The binder covered a mostly helical surface, edged by loops and a short stretch of strand, on a BTB domain-containing protein from Panagrolaimus. This surface mixed hydrophobic side chains with polar and charged ones. All structures and binding effects described here were predicted by computation, and none was measured.

Target sequence: MSFLSATEKLFESKEDSDVTFIIDRKELHAHQLILINRSSVFKAMIKGPMAPANQIHEISDPKVTFNDFNNFLKFLYTDKCDIRNYEHAEVLLHLN

Starting design, a 66-residue minibinder: MLEFSKEELEMVKETYKRTGNVEALIHGLIIIAVNNGQLKSLPEPSEDDLEQAKEIVEEIKKELEQ

Backbone model:
């Protein structure tokens, strides 16, 4: 199994996730180590002084949909981006 | 010949203590190495670099399970 395929499997399985995002009342589970090393925004959210101790983060920005957030997380894991999967591609500027 | 700072390794150790799973740590080390300029691209680390990342994680696992 290639490294990329293994990375995609890790992302999709959500196995041993340690951070949760609530978007549109849905949960997205992820791995802190990957996020904090791929995005300064997530590093600030997860390691910053306002980070909740349980690492459950509510995303209330109405411009950020579940689909776009999920696609952005997948990009952080795989370095693969297909803008056609995004409902509001401008969100990439806010999350990156 | 991947090299990691004490702070980077502490992040990996803390993650292992929290989750107990090694696969995310292997991926995390590769990502950190890309960020540090030791690797040029994320999608395809060399077999040697991937094996070294696996060895580092195994050493961390053994240290923390003693």
């Amino acid at each position: 199994m290639s490294f990329l395929s293994a990375t995609e499997k890790l992302f999709e399985s959500k196995e041993d996730s340690d951070v949760t995002f609530i978007i549109d009342r849905k949960e997205l589970h992820a791995h802190q180590l990957i996020l904090i090393n791929r995005s300064s925004v997530f590093k600030a959210m997860i390691k910053g002084p306002m980070a909740p101790a349980n690492q459950i983060h509510e995303i209330s920005d109405p411009k950020v949909t579940f689909n776009d957030f999920n696609n952005f997380l997948k990009f952080l894991y795989t370095d693969k981006c297909d803008i056609r999967n995004y409902e509001h591609a401008e969100v990439l500027l806010h999350l990156n | 010949m991947l090299e990691f700072s004490k702070e980077e390794l502490e992040m990996v150790k803390e993650t292992y203590k929290r989750t107990g799973n090694v696969e995310a740590l292997i991926h995390g080390l590769i990502i950190i190495a890309v960020n540090n300029g030791q690797l040029k691209s994320l999608p395809e680390p060399s077999e040697d670099d991937l094996e070294q990342a696996k060895e580092i994680v195994e050493e961390i696992k053994k240290e923390l399970e003693q």

The binder's first helix lay against target L33 and D18, and its second ran past target F3, T7, H31, I34 and N37. The following loop reached target R38 and D79. Each step applied one or more swaps to the best design so far, initially the starting design.

In step 1, H27→F, I31→V and L42→M in the binder produced looser predicted binding than the starting design. Binder H27 had hydrogen-bonded to target T7, including its backbone, while touching F3, A6 and L10. Phenylalanine, which cannot make those bonds, lay against target F3, T7 and I34. The shorter valine lost target I34, whereas methionine kept R38 and D79. The missing hydrogen bonds were a plausible cost.

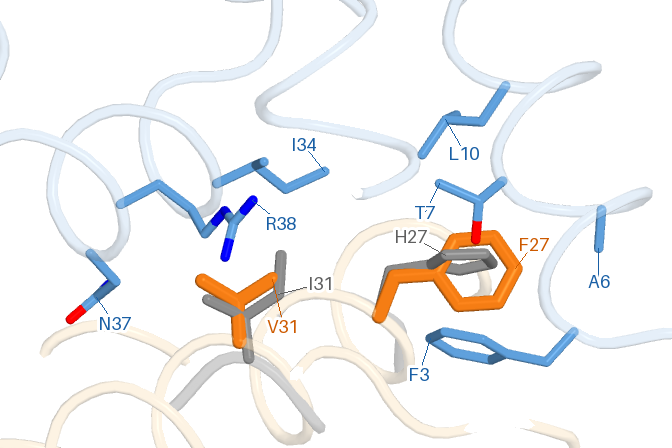
Binder H27→F and I31→V near target F3, T7, I34 and R38, with old side chains gray, new ones orange and target residues blue. Each close-up shows one of several predicted models, with close polar atoms joined by dashes; only those that persist from model to model count as bonds in the text.

Step 2 examined binder N35→D with L42→E, and the result was a large predicted loss. The variant could not be placed reliably on the target. Binder N35 had hydrogen-bonded to the backbone of target N37, and L42 had rested against target R38 and D79. Aspartate lacks asparagine's donor group, and glutamate may have been repelled by D79.

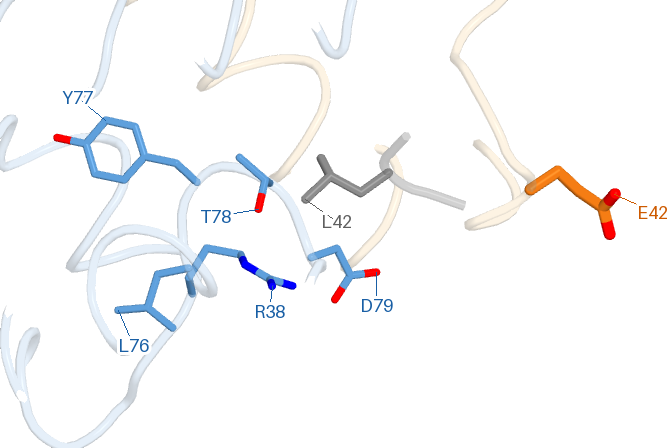
Binder L42→E near target R38 and D79, with the variant laid onto the earlier design's pose.

For binder R18→S with I31→L in step 3, the binding outlook was likely negative. Serine replaced the salt bridge to target D18 with a hydrogen bond, probably a poorer match for a carboxylate. Leucine kept target I34 and R38 but lost N37, and binder H27 lost target L10.

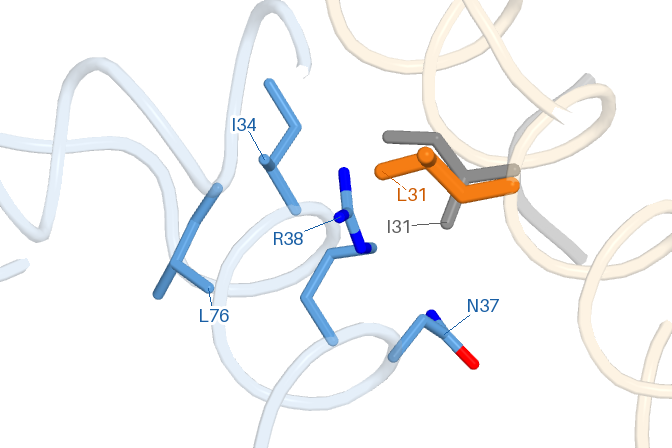
Binder I31→L near target I34, N37 and R38.

Relative to the starting design, binder H27→F and I31→D in step 4 made the modelled interaction much weaker. No dependable binding arrangement emerged. The pair removed the groups that hydrogen-bonded to target T7 and put a charge where isoleucine had covered target I34, both plausible penalties.

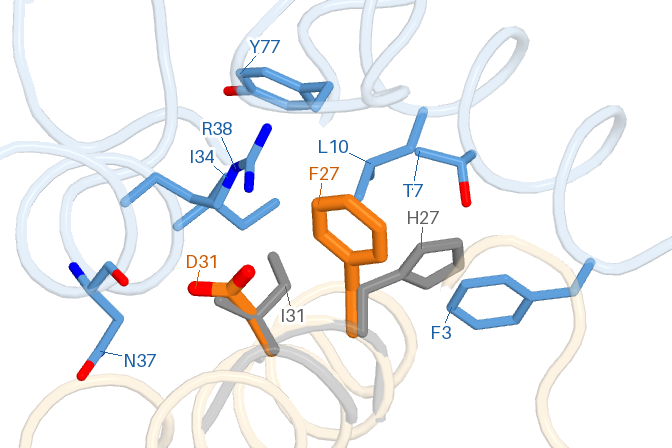
Binder H27→F and I31→D near target T7, I34 and R38, with the variant laid onto the earlier design's pose.

In step 5, binder T15→L, R18→K and H27→I gave far looser predicted binding, and the binder's position became uncertain. Leucine added bulk beside target L33, and lysine retained the charge that had paired with target D18. Isoleucine could not hydrogen-bond to target T7, although its share of the loss was unresolved.

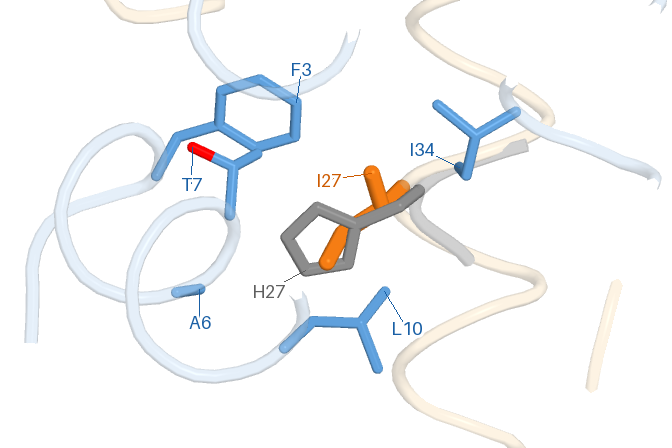
Binder H27→I near target F3, A6, T7 and L10.

Step 6 tested binder M11→Y alone, and predicted binding fell sharply. The methionine had only grazed target L33, I36 and N37, yet its replacement left no credible model of the complex. A rigid aromatic ring may have fitted poorly where a flexible chain had been tolerated.

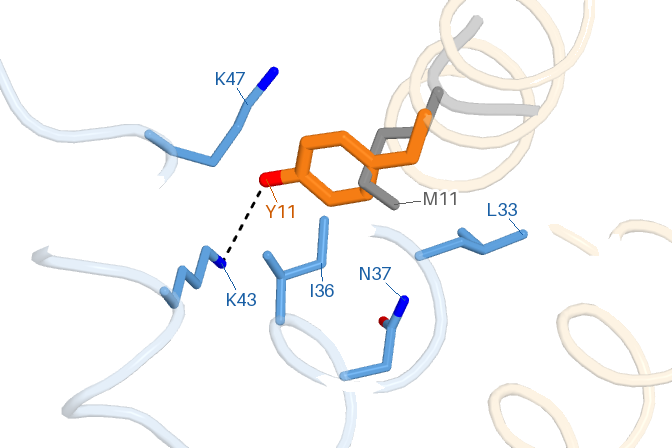
Binder M11→Y near target L33, I36 and N37.

The outlook for binder R18→K, H27→L and P45→F in step 7 was likely very negative for binding. No trustworthy placement was found. The hydrogen bonds to target T7 were again unavailable, and replacing the proline beside target F3 may also have disturbed the binder's loop.

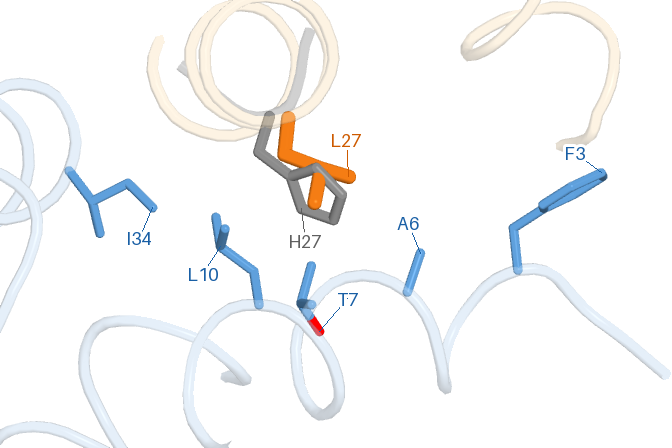
Binder H27→L near target F3, A6, T7 and L10.

In step 8, binder R18→Y and N35→R were predicted to weaken the interaction greatly, leaving its geometry unresolved. Tyrosine could not form the salt bridge to target D18. Arginine replaced the short amide bonded to the backbone of target N37, and may have brought positive charge too near target R38.

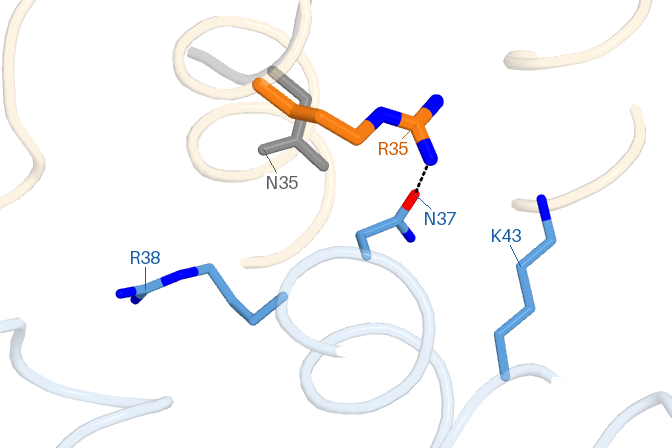
Binder N35→R near target N37, R38 and K43.

Binder L25→V and G28→K in step 9 produced much looser computed binding, again without a reliable placement. Both original residues had brushed target L33. Glycine lets a helix approach its partner closely, so a long, charged lysine may have found no room.

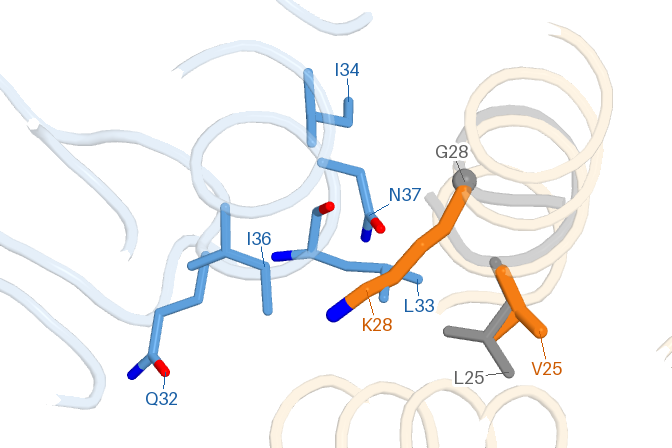
Binder G28→K and L25→V near target L33, I34 and N37, with the variant laid onto the earlier design's pose.

Step 10 examined binder A24→M with P43→S, and the result was a predicted gain. Alanine had touched target H31, and the longer methionine also reached D16, perhaps filling spare space. Proline had skimmed target F3, L4, T78 and D79, whereas serine made no lasting contact. Binder L42 gained target T78 and binder E14 paired with target K47, while binder T19 lost target D18 and binder I31 lost target N37. Both swaps were carried forward.

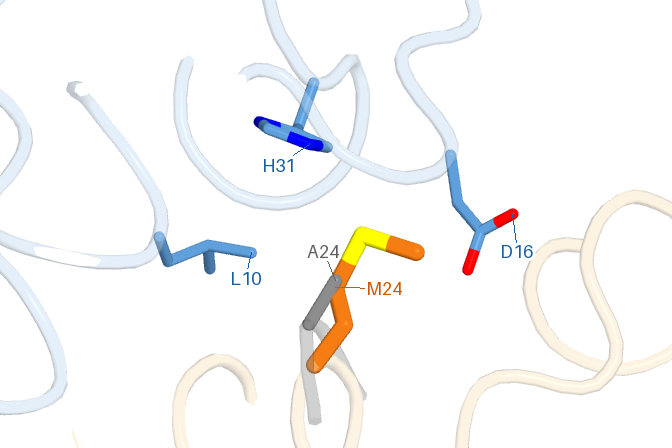
Binder A24→M near target L10, D16 and H31.

For binder R18→E with I31→L in step 11, the binding outlook was likely far poorer than for the best design so far. Leucine touched target I34 and R38, as isoleucine had. Glutamate replaced the salt bridge to target D18 with neighbouring negative charges, making repulsion the more probable cause.

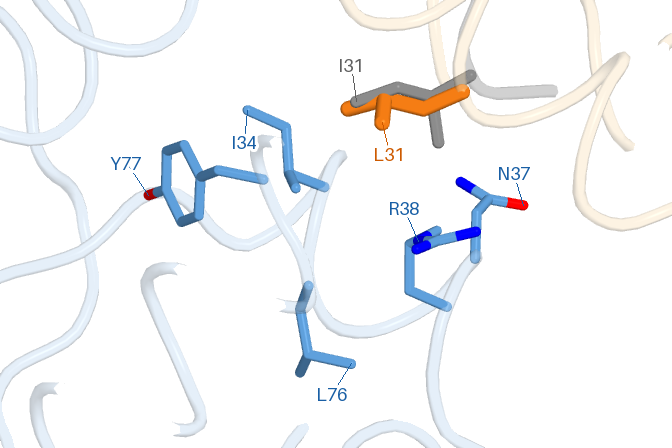
Binder I31→L near target I34, N37 and R38.

Relative to the best design so far, binder T15→Y and M24→D in step 12 made the predicted interaction weaker. Tyrosine still met target L33. Aspartate touched target L10 but lost H31 and sat near the like-charged D16, probably an unfavorable setting. Binder R18 gained a hydrogen bond to the backbone of target D16, while the salt bridge from binder E14 to target K47 disappeared.

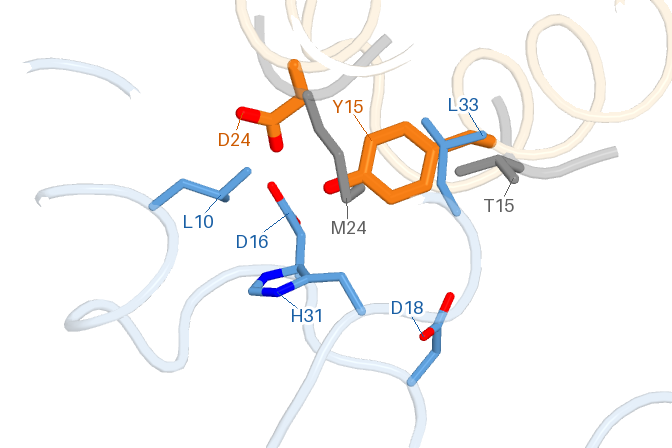
Binder M24→D and T15→Y near target L10, D16, H31 and L33.

In step 13, binder T19→R, M24→S and I32→K gave much looser predicted binding, with no convincing arrangement of the complex. Arginine added bulk and charge beside target D16, serine shortened the side chain that had covered target H31, and lysine placed a charge by target N37. The loss of nonpolar surface may have contributed.

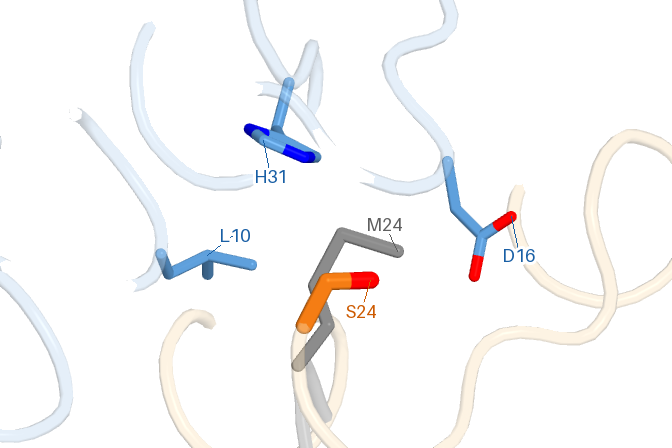
Binder M24→S near target L10, D16 and H31.

Step 14 examined binder E3→K, T15→S and D48→E, and predicted binding improved. Binder positions 3 and 48 had no persistent target contact before or after, and serine touched target L33 as threonine had. Binder M11 and M24 now also lay against L33, suggesting a closer fit around it. Binder T19 shifted from target D16 to D18, and binder E14 lost its salt bridge to target K47. No single swap could be credited, and all three were kept.

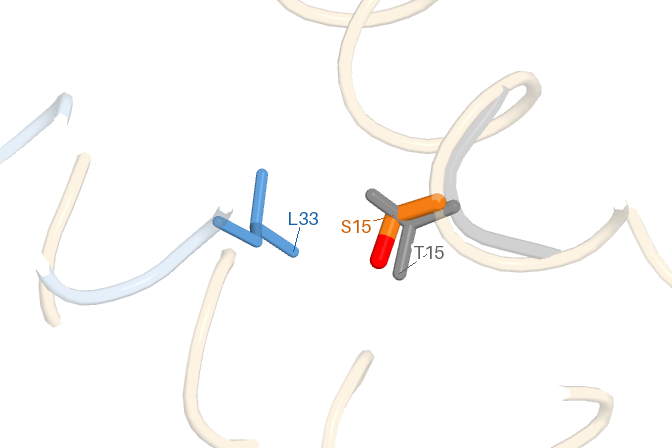
Binder T15→S beside target L33.

For binder I32→L in step 15, the binding outlook was likely positive. Both side chains rested against target N37, so the contacts did not explain the gain. Leucine's greater preference for helices may have helped, and the swap was retained.

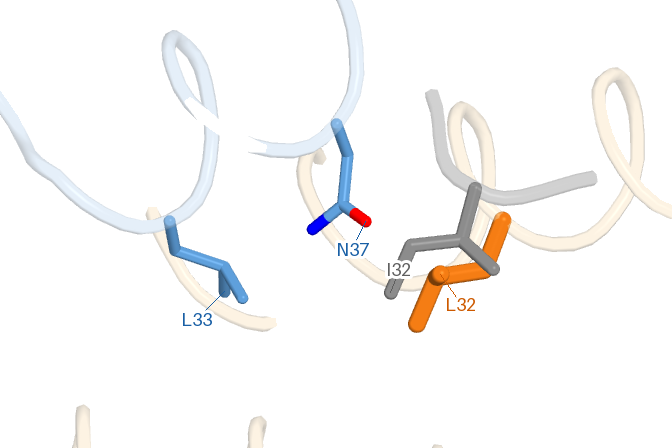
Binder I32→L near target L33 and N37.

In step 16, binder M11→F, T19→Q and I31→R made the modelled interaction far weaker than in the best design so far. Phenylalanine left target L33, kept I36 and reached K43 and K47, while glutamine touched both target D16 and D18. Arginine formed a salt bridge with target D79 and a hydrogen bond to the L76 backbone, but lost I34 and N37 and approached the positive R38. Binder E7 also paired with target K43. The new polar bonds apparently did not offset the lost hydrophobic contact and the repulsion.

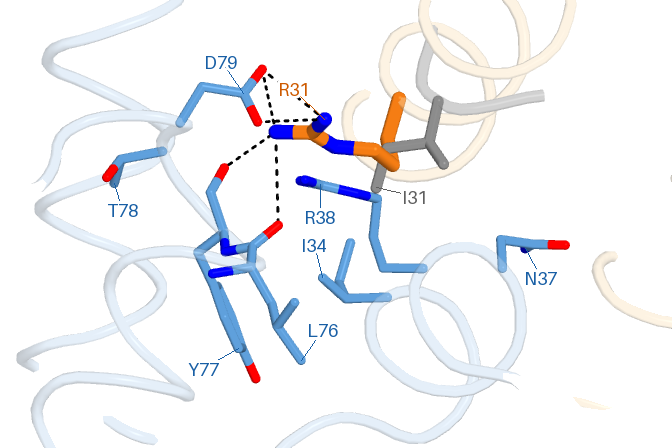
Binder I31→R near target I34, R38, L76 and D79.

Binder S43→P in step 17 restored the original residue and produced looser predicted binding. Serine had only brushed target L4, whereas proline lay against target D79, so the added contact did not explain the result. Proline may have constrained the loop unfavorably, and serine was retained.

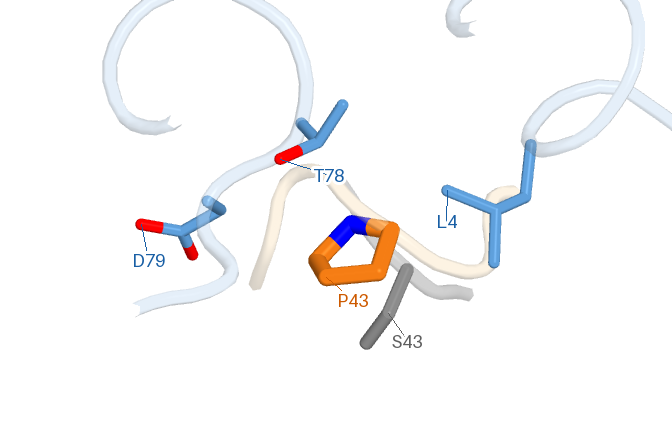
Binder S43→P near target L4, T78 and D79.

Step 18 examined binder M24→L with L42→F, and the result was a predicted gain over the best design so far. Leucine kept methionine's contacts with target L10, H31 and L33 and added I34. Phenylalanine extended the contact with target R38 and D79 to T78. Binder H27 regained target A6 and the T7 backbone bond, while losing I34 and a bond to the Y77 backbone, and binder V12 lost target L33. Better nonpolar filling at either position could have accounted for the gain, and both swaps were kept.

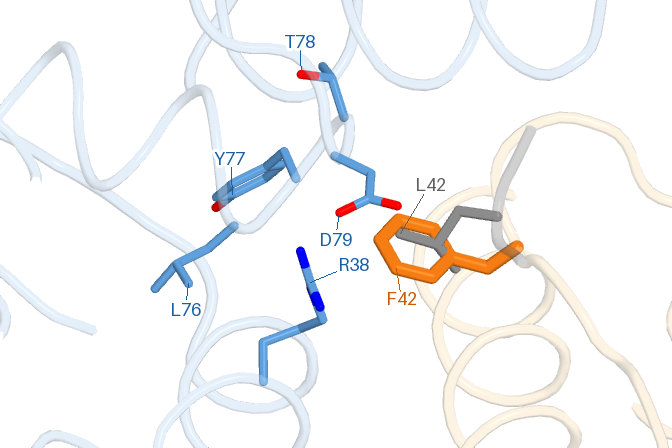
Binder L42→F near target R38, T78 and D79.

For binder L24→Y with P45→E in step 19, the binding outlook was likely very negative. The complex could not be modelled reliably. Tyrosine may have been too large for the space among target L10, H31, L33 and I34, while glutamate put a charge where proline had met target F3.

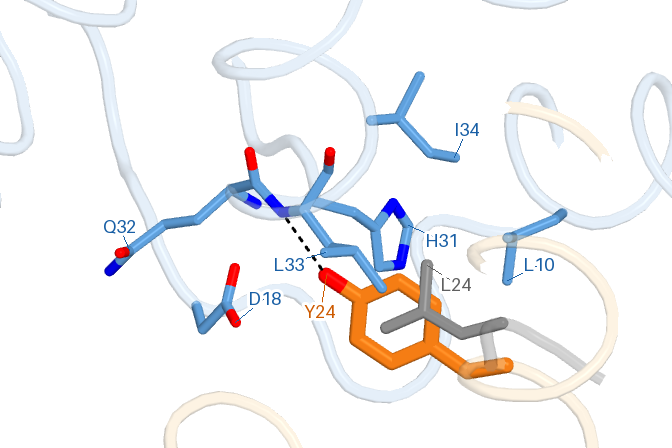
Binder L24→Y near target L10, H31, L33 and I34.

The best design overall came from step 18 and carried E3→K, T15→S, A24→L, I32→L, L42→F, P43→S and D48→E. It was predicted to bind far better than the starting design, with a confidently modelled interface.

Final design: MLKFSKEELEMVKESYKRTGNVELLIHGLIILAVNNGQLKSFSEPSEEDLEQAKEIVEEIKKELEQ

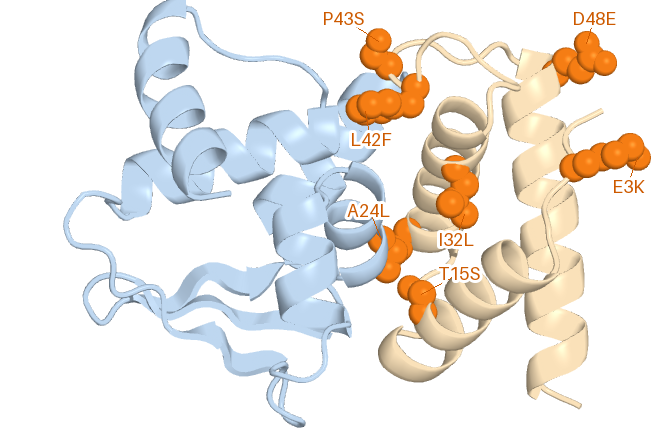
The whole final complex, with the target pale blue, the binder pale orange and side chains that differ from the start as orange spheres.

The predictions favored nonpolar contact supported by well-placed polar bonds, although most swaps were tested only in combination. Binder position 24 suited a medium-sized hydrophobic residue, such as leucine among target L10, H31, L33 and I34, with M11 and a small S15 also beside L33. Binder I31 covered target I34, N37 and R38, leucine was preferred to isoleucine at position 32, and F42 lay against target R38, T78 and D79. Binder I30, P45 and L50 gathered around target F3.

The favored designs kept binder H27 hydrogen-bonded to target T7, binder R18 paired with target D18, and the amides of binder N21 and N35 bonded to target D16 and the N37 backbone, respectively. The predictions argued against aromatic residues at binder position 11, proline at 43, nonpolar replacements for H27, and possibly bulk at 28. They also disfavored variants with a charge at binder position 31, or with acidic side chains facing target D16, D18 or D79.